# Side-chain swaps in a minibinder against a phage tail terminator protein

The starting design is an 84-residue minibinder modelled against a phage tail terminator protein from Shewanella. It lays a helix across the target's strands, with a loop and one of its own strands alongside.

Target: MQDIVALLKARLNPADALWVDVDGLAQLSALDDKTKTRLPKLFVIELSEQARPDVRGSGPYLQSLQLEVGVICVMATINGTPGNLTPMRDQVRQRLFGWAPSTEHEPLSLAGGRLLKLGDRYIAWLDRFMTEYTADANHP

Starting design: GSSLKRKTEIIEIGGKKFALVFLKEDGRSLVVVVKAEDYNEEKYNEYDEEELNNNNAGFDSLSDKEFALLLRIVAIKAVAFDRQ

Predicted structure:
Amino acid sequence: MQDIVALLKARLNPADALWVDVDGLAQLSALDDKTKTRLPKLFVIELSEQARPDVRGSGPYLQSLQLEVGVICVMATINGTPGNLTPMRDQVRQRLFGWAPSTEHEPLSLAGGRLLKLGDRYIAWLDRFMTEYTADANHP
Amino acid sequence: GSSLKRKTEIIEIGGKKFALVFLKEDGRSLVVVVKAEDYNEEKYNEYDEEELNNNNAGFDSLSDKEFALLLRIVAIKAVAFDRQ
């Protein structure tokens, strides 16, 4: 099983992008950071994973896993006026919609999005994507 | 119908407490993040997007890692709330 966050970060690299940086949201253990984030920025997160029932019937289990991932576009507001996130969201969609992260993953499909109000200095949008892969208990 | 749904959760990041207020009504949804000390439950009894969007949260005091942790918590909880 490949690291979906790493694959997403590589696909969303800042080259020729409206954002200047991309990070995963997996760092939760220690909060000791003295530098300020440069914006606009993307954050990538694995939101959930759900296994469907076994389909093999007998022998080693064979199950499909539905994986939901999120991309959060973050932009600073200017003079209390929210920036327009639509161009960034469009570019994220162009890179991810229909893209297969690996030969083992289905192409990403759209799962919805929503506004995240982060006070008066930041505006963010969470876009969600779905993919699917198969897990086989038949170990060589 | 016009049934407002609201959920409020208090979290602490970097020694600072925040109220995460999740609201949805008629297919619209919003999350508002405010300092816990500024949270007034009665302010969130109606879905008034303009009034709710004018809240201050003091995010400028968070480090990059603290902000990322806040985003992770908000994103996960917002998705869970939207599915209720």

Along the binder helix, Phe67, Leu71, Val74, Ile76 and Val79 cover a hydrophobic target surface that includes Phe43, Ile45, Leu47, Leu116 and Leu118. At the helix's far end, Asp82 and Arg83 form salt bridges with target Arg114 and Glu68. In the binder loop, Phe59 and Asp60 meet the target segment from Leu118 to Tyr122.

All structures here are computed, and each change in binding is a model's estimate rather than a measurement. Each mutant alters the binder and is compared with the reference, the best design so far.

## Asn55→Pro

Loop residue Asn55 only grazes target Gly119 and Asp120. Swapping it for proline is neutral in silico. Pro55 still brushes Asp120, and binder Glu49 gains a backbone hydrogen bond to target Lys117. Stiffening such a loosely attached stretch may offer little, and the starting design remains the reference.

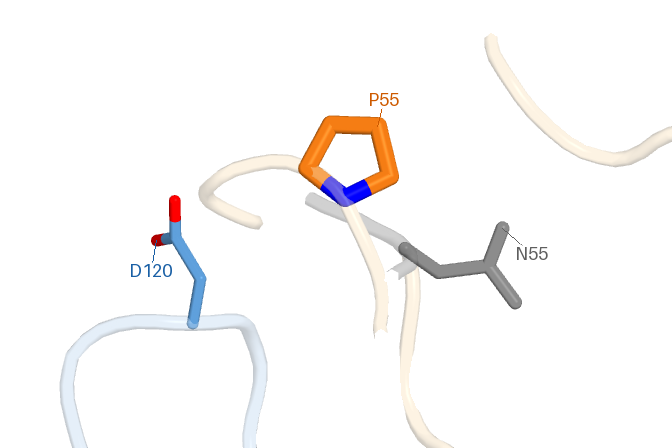
Asn55→Pro beside target Asp120, with the old side chain gray, the new one orange and the target's residues blue. The close-ups each come from a single predicted structure, whose polar contacts are dashed; a bond that most other predictions lack is treated as absent in the text.

## Val79→Leu

Val79, late in the helix, rests against target Leu47 and Arg128. Leucine brings no appreciable predicted change. It keeps both contacts and also reaches target Leu126, so valine probably covers this patch well enough already.

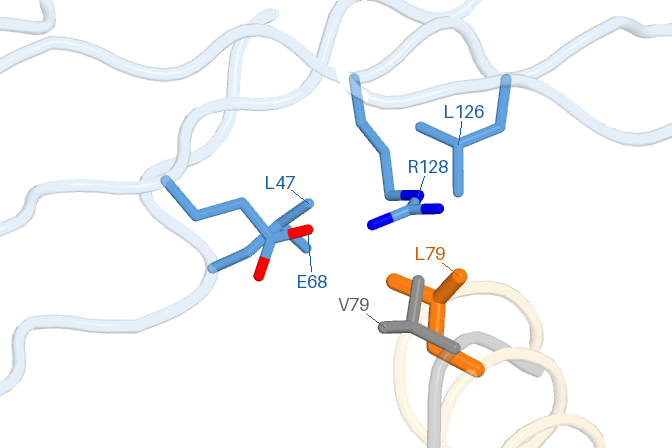
Val79→Leu with target Leu47, Glu68, Leu126 and Arg128.

## Glu66→Ser

Glu66 sits early in the helix and has no lasting contact with the target. The serine mutant performs about as well as the reference in silico. Serine finds no partner either, which likely explains why the charge is dispensable.

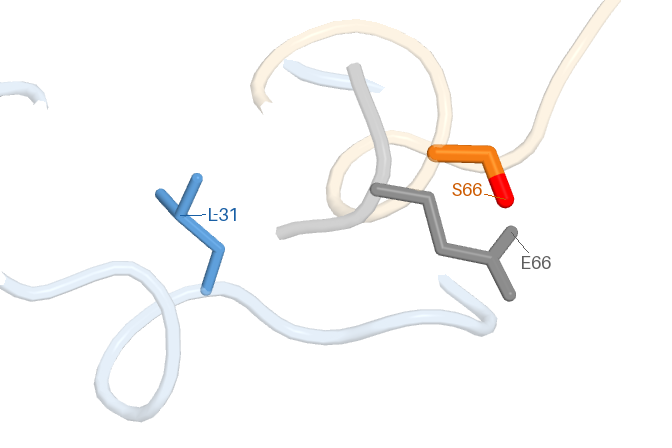
Glu66→Ser with target Leu31.

## Phe59→Tyr

In the loop, Phe59 lies against target Leu118, Gly119 and Tyr122. With tyrosine, predicted binding is essentially unchanged. The ring meets the same residues, and its added hydroxyl appears neither to help nor to interfere.

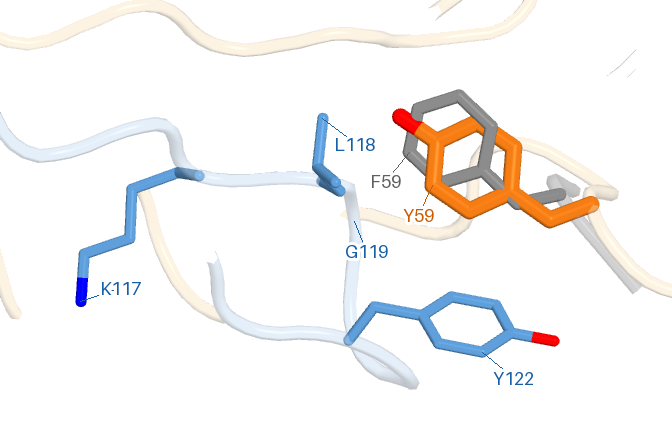
Phe59→Tyr with target Lys117, Leu118, Gly119 and Tyr122.

## Ser29→Thr

Ser29, on the binder's third strand, makes glancing contact with target Arg114. The swap to threonine yields neither a predicted gain nor a loss. Although β-branched side chains generally suit strands, this one remains at the fringe of Arg114 and seems to add little.

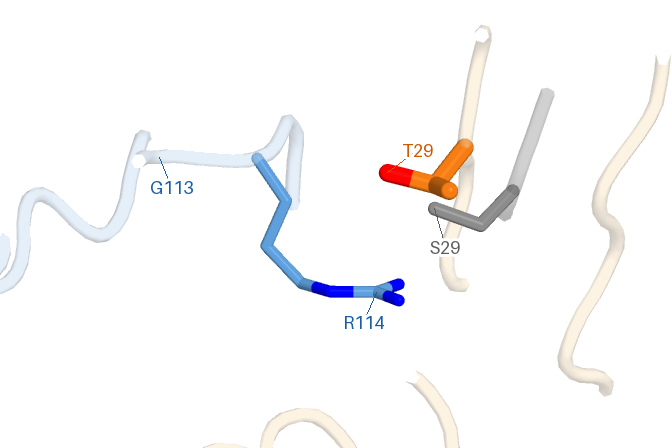
Ser29→Thr near target Gly113 and Arg114.

## Arg83→His

Arg83 ends the helix, pairing with target Glu68 while lying near the like charge of target Arg128. Histidine comes out level with the reference in silico. It has no stable target contact, while binder Arg72 gains a hydrogen bond to the backbone of target Ala26. Removing an attraction and a repulsion together may roughly cancel.

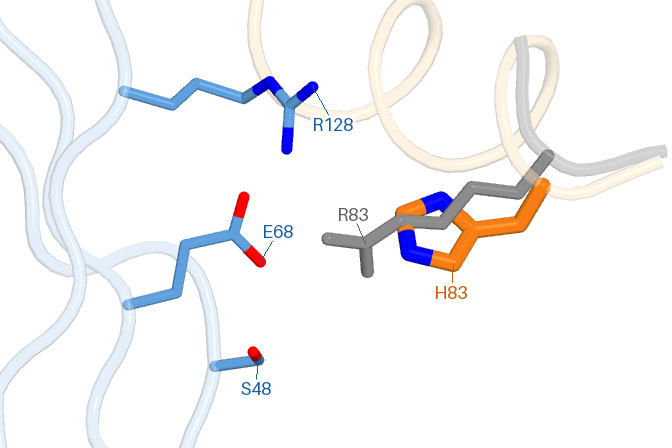
Arg83→His with target Ser48, Glu68 and Arg128.

## Phe59→Leu

This swap puts a branched aliphatic side chain in place of the ring touching target Leu118, Gly119 and Tyr122. The result is a large predicted gain, and the mutant becomes the reference.

Leu59 keeps Leu118 and Tyr122 but lets go of Gly119. Nearby, binder Asn53 gains a hydrogen bond to target Lys117, binder Asn55 bonds backbone to backbone with target Asp120, and binder Asp60 settles against Tyr122. Binder Asp64 gives up contacts with target Lys36 and the Thr37 backbone. Since phenylalanine and tyrosine behave alike, an aromatic ring may be too bulky to let this loop seat closely.

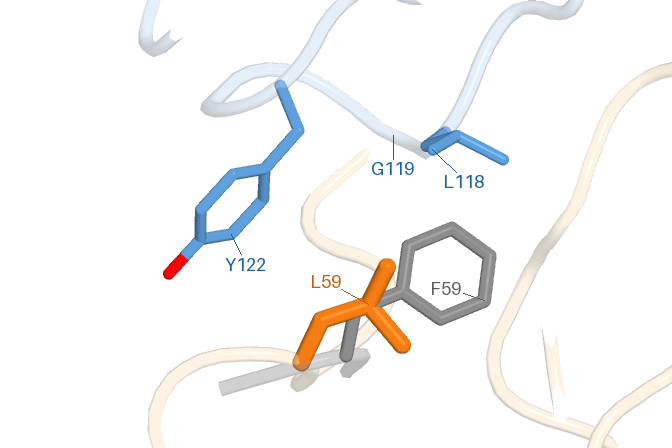
Phe59→Leu with target Leu118, Gly119 and Tyr122.

## Ala75→Gly

Midway along the helix, Ala75 lightly touches target Ile72 and Leu126. Glycine underperforms in silico. Only the faint Leu126 contact remains, and binder Arg72 shifts from target Ala26 and Leu28 toward Ile45. Glycine's flexibility probably weakens the helix, and the missing methyl may leave a small gap.

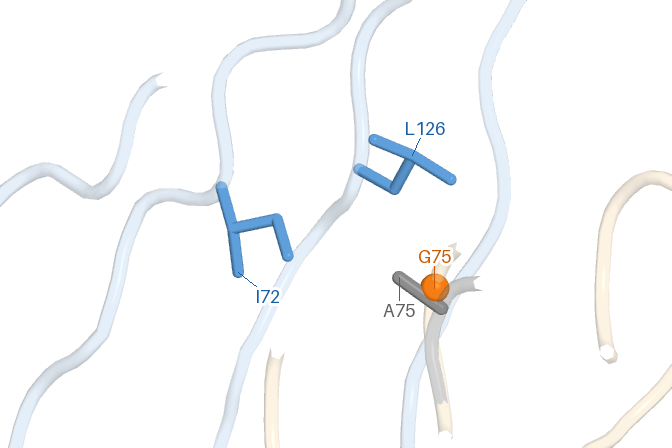
Ala75→Gly with target Ile72 and Leu126.

## Asp82→Trp

Near the end of the helix, Asp82 forms a salt bridge with target Arg114. Tryptophan causes a large predicted loss. The mutant cannot be placed reliably on the target, so its contacts are unknown. The lost charge pair, the bulk of the indole or both could be responsible.

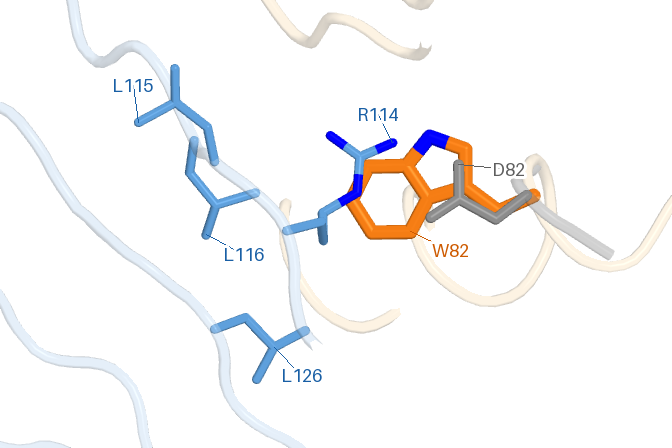
Asp82→Trp overlaid on the reference pose, with target Arg114, Leu115, Leu116 and Leu126.

## Asp60→Val

Loop residue Asp60 lies against target Arg121 and Tyr122, forming a salt bridge with the first and a hydrogen bond with the second. Its backbone also bonds to target Lys36. The valine mutant shows a predicted loss.

Val60 touches only Arg121, and backbone hydrogen bonds disappear between binder Asn55 and target Asp120 and between binder Lys65 and target Asp32. The carboxylate likely anchors the surrounding loop in a way a nonpolar group cannot.

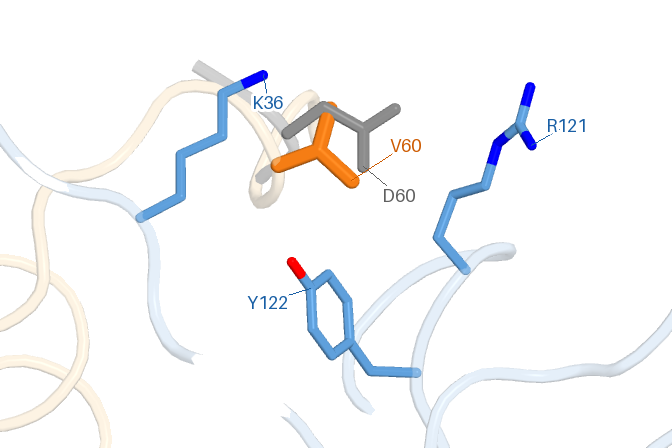
Asp60→Val with target Lys36, Arg121 and Tyr122.

## Leu71→Asp

From the middle of the helix, Leu71 presses against target Phe43 and Leu118. Aspartate underperforms by a wide margin in silico, and no dependable bound arrangement emerges. Burying a carboxylate among hydrophobic residues strips away its water without supplying a partner, which is the likely cost here.

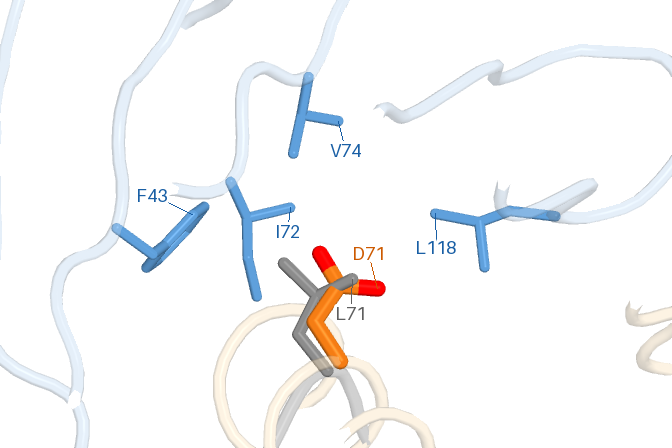
Leu71→Asp overlaid on the reference pose, with target Phe43, Ile72, Val74 and Leu118.

## Leu62→Ile

Leu62, in the loop, just reaches target Lys36. Its isomer isoleucine leaves predicted binding about where it was. The Ile62 backbone bonds to Lys36, and the binder's third strand gains contacts with target Arg114 and Leu115. Binder Asp60 and Ser63 lose packing against target Tyr122 and Asp33, respectively, so the changes may offset one another.

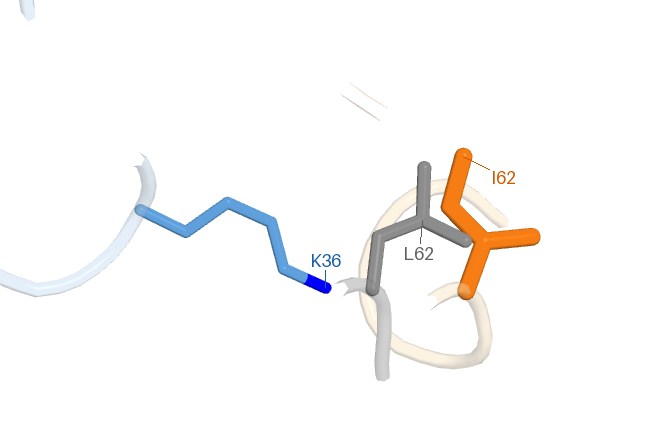
Leu62→Ile beside target Lys36.

## Leu30→Tyr

On the third strand, Leu30 leans on target Lys117. In silico, the tyrosine mutant roughly ties with the reference. Tyr30 merely skims target Arg114, and binder Asn53 also stops packing against Lys117, suggesting that these contacts with the lysine contribute little.

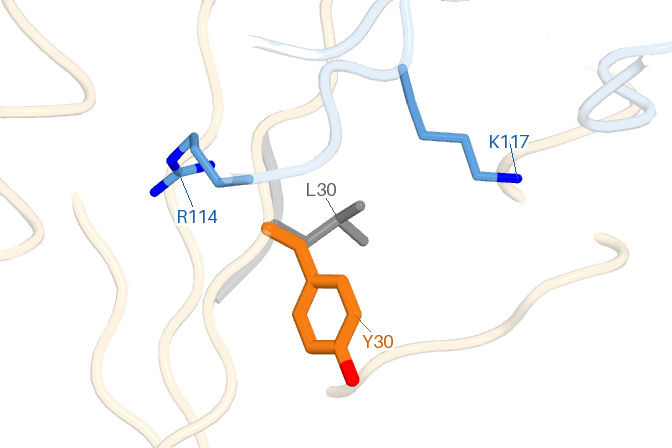
Leu30→Tyr with target Arg114 and Lys117.

## Ser63→Gly

Just before the helix, Ser63 touches target Asp33 and hydrogen-bonds to its backbone. A predicted loss follows the swap to glycine. Gly63 has only faint contacts with that target loop, and binder Lys65 loses its hold on target Leu28, Asp32 and Asp33. New contacts elsewhere, including a salt bridge from binder Glu49 to target Lys117, do not compensate. The entry to the helix may become too loose without a side chain.

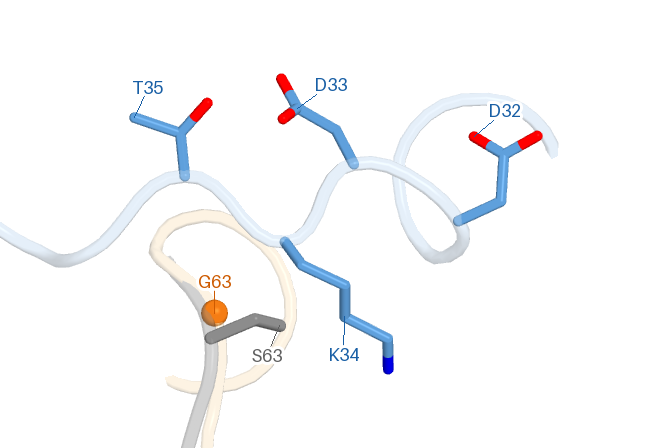
Ser63→Gly with target Asp32, Asp33, Lys34 and Thr35.

## Ser63→Val

Here valine replaces the serine that touches and bonds to target Asp33. The predicted effect is negligible. Val63 lacks the hydrogen bond but nestles against target Asp33, Lys34 and Thr35. Taken with the glycine mutant, this suggests that packing or backbone restraint matters more than the hydroxyl itself.

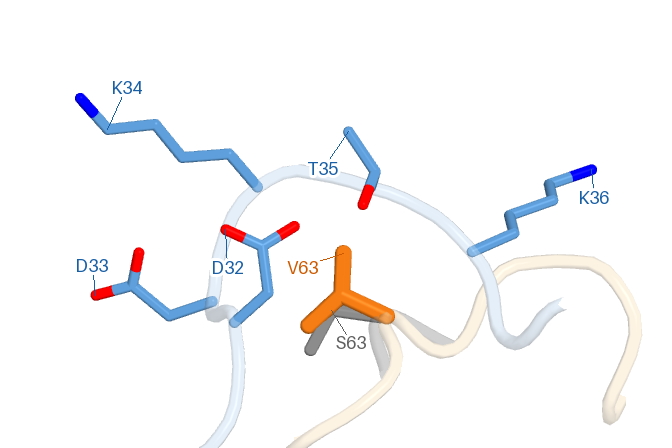
Ser63→Val with target Asp32 through Lys36.

## Asn55→Pro alongside Leu59

With Leu59 in the reference, Asn55 shares a backbone hydrogen bond with target Asp120. In this setting, proline outperforms the reference in silico and is carried forward.

Pro55 keeps that bond. Binder Leu30 and Glu49 now touch target Leu115, and binder Val31 bonds to its backbone, while binder Asn53 releases target Lys117. Proline may stabilize a loop shape that Leu59 makes accessible, which would explain why the same swap is neutral alongside Phe59.

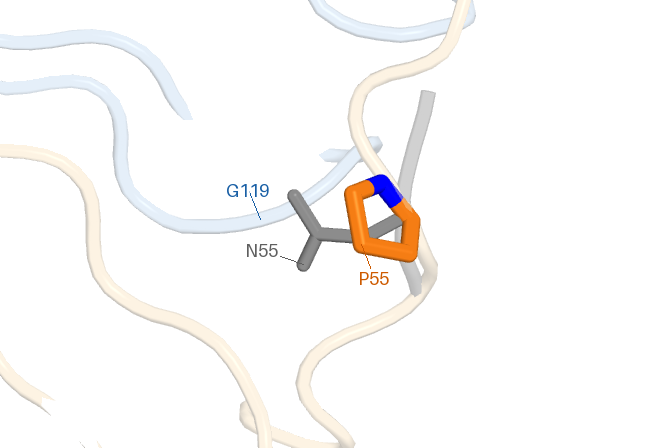
Asn55→Pro near target Gly119.

## Pro55→Ser

Pro55 meets the target through its backbone bond with Asp120. Serine produces a predicted loss. That bond survives and binder Asn53 regains its hydrogen bond to target Lys117, but binder Glu49 and Asn54 lose contact with target Leu115 and Gly119, respectively. Because asparagine, proline and serine can all make the backbone bond, proline's advantage probably lies in its rigidity.

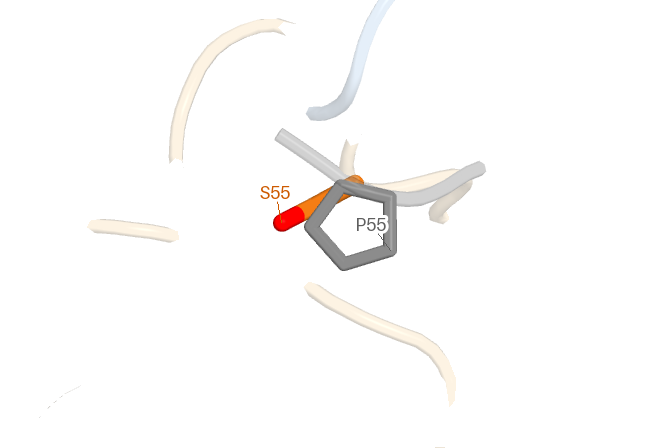
Pro55→Ser, with no target residue near enough to be drawn.

## The resulting design

The best design overall carries Phe59→Leu and Asn55→Pro. It shows a large predicted gain over the start, and its interface is modelled with confidence.

Final design: GSSLKRKTEIIEIGGKKFALVFLKEDGRSLVVVVKAEDYNEEKYNEYDEEELNNPNAGLDSLSDKEFALLLRIVAIKAVAFDRQ

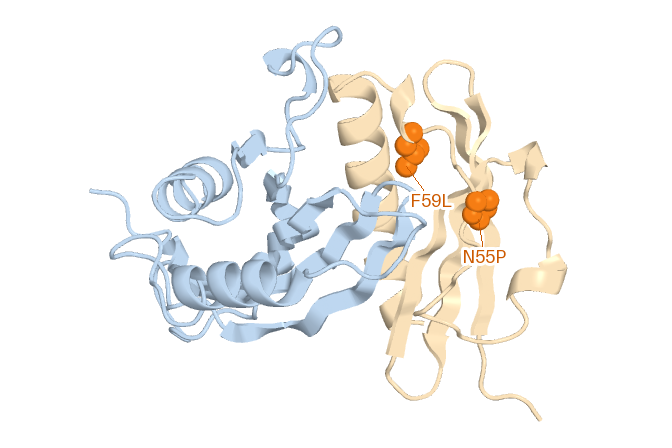
The final complex, with the target pale blue, the binder pale orange and the side chains from Phe59→Leu and Asn55→Pro as orange spheres.

## What this target wants from a binder

The predictions favor a helix with a nonpolar face. Binder Phe67, Leu71, Val74, Ile76 and Val79 together cover target Phe43, Ile45, Leu47, Val74 and Leu116. Beside them, binder Val31 and Val33 form backbone hydrogen bonds with target Leu115, Lys117 and Gly119. Acidic side chains are favored at binder positions 60 and 82, opposite target Arg121 and Arg114.

In the binder loop, the preference is for leucine over an aromatic ring at 59, proline at 55 once that leucine is present, and a small side chain such as serine or valine at 63. Binder positions 29, 30, 62, 66, 79 and 83 each tolerate the one alternative tried.

The predictions disfavor a negative charge at binder position 71, glycine at 63 or 75, serine in place of Pro55, and the hydrophobic replacements tried for Asp60 and Asp82.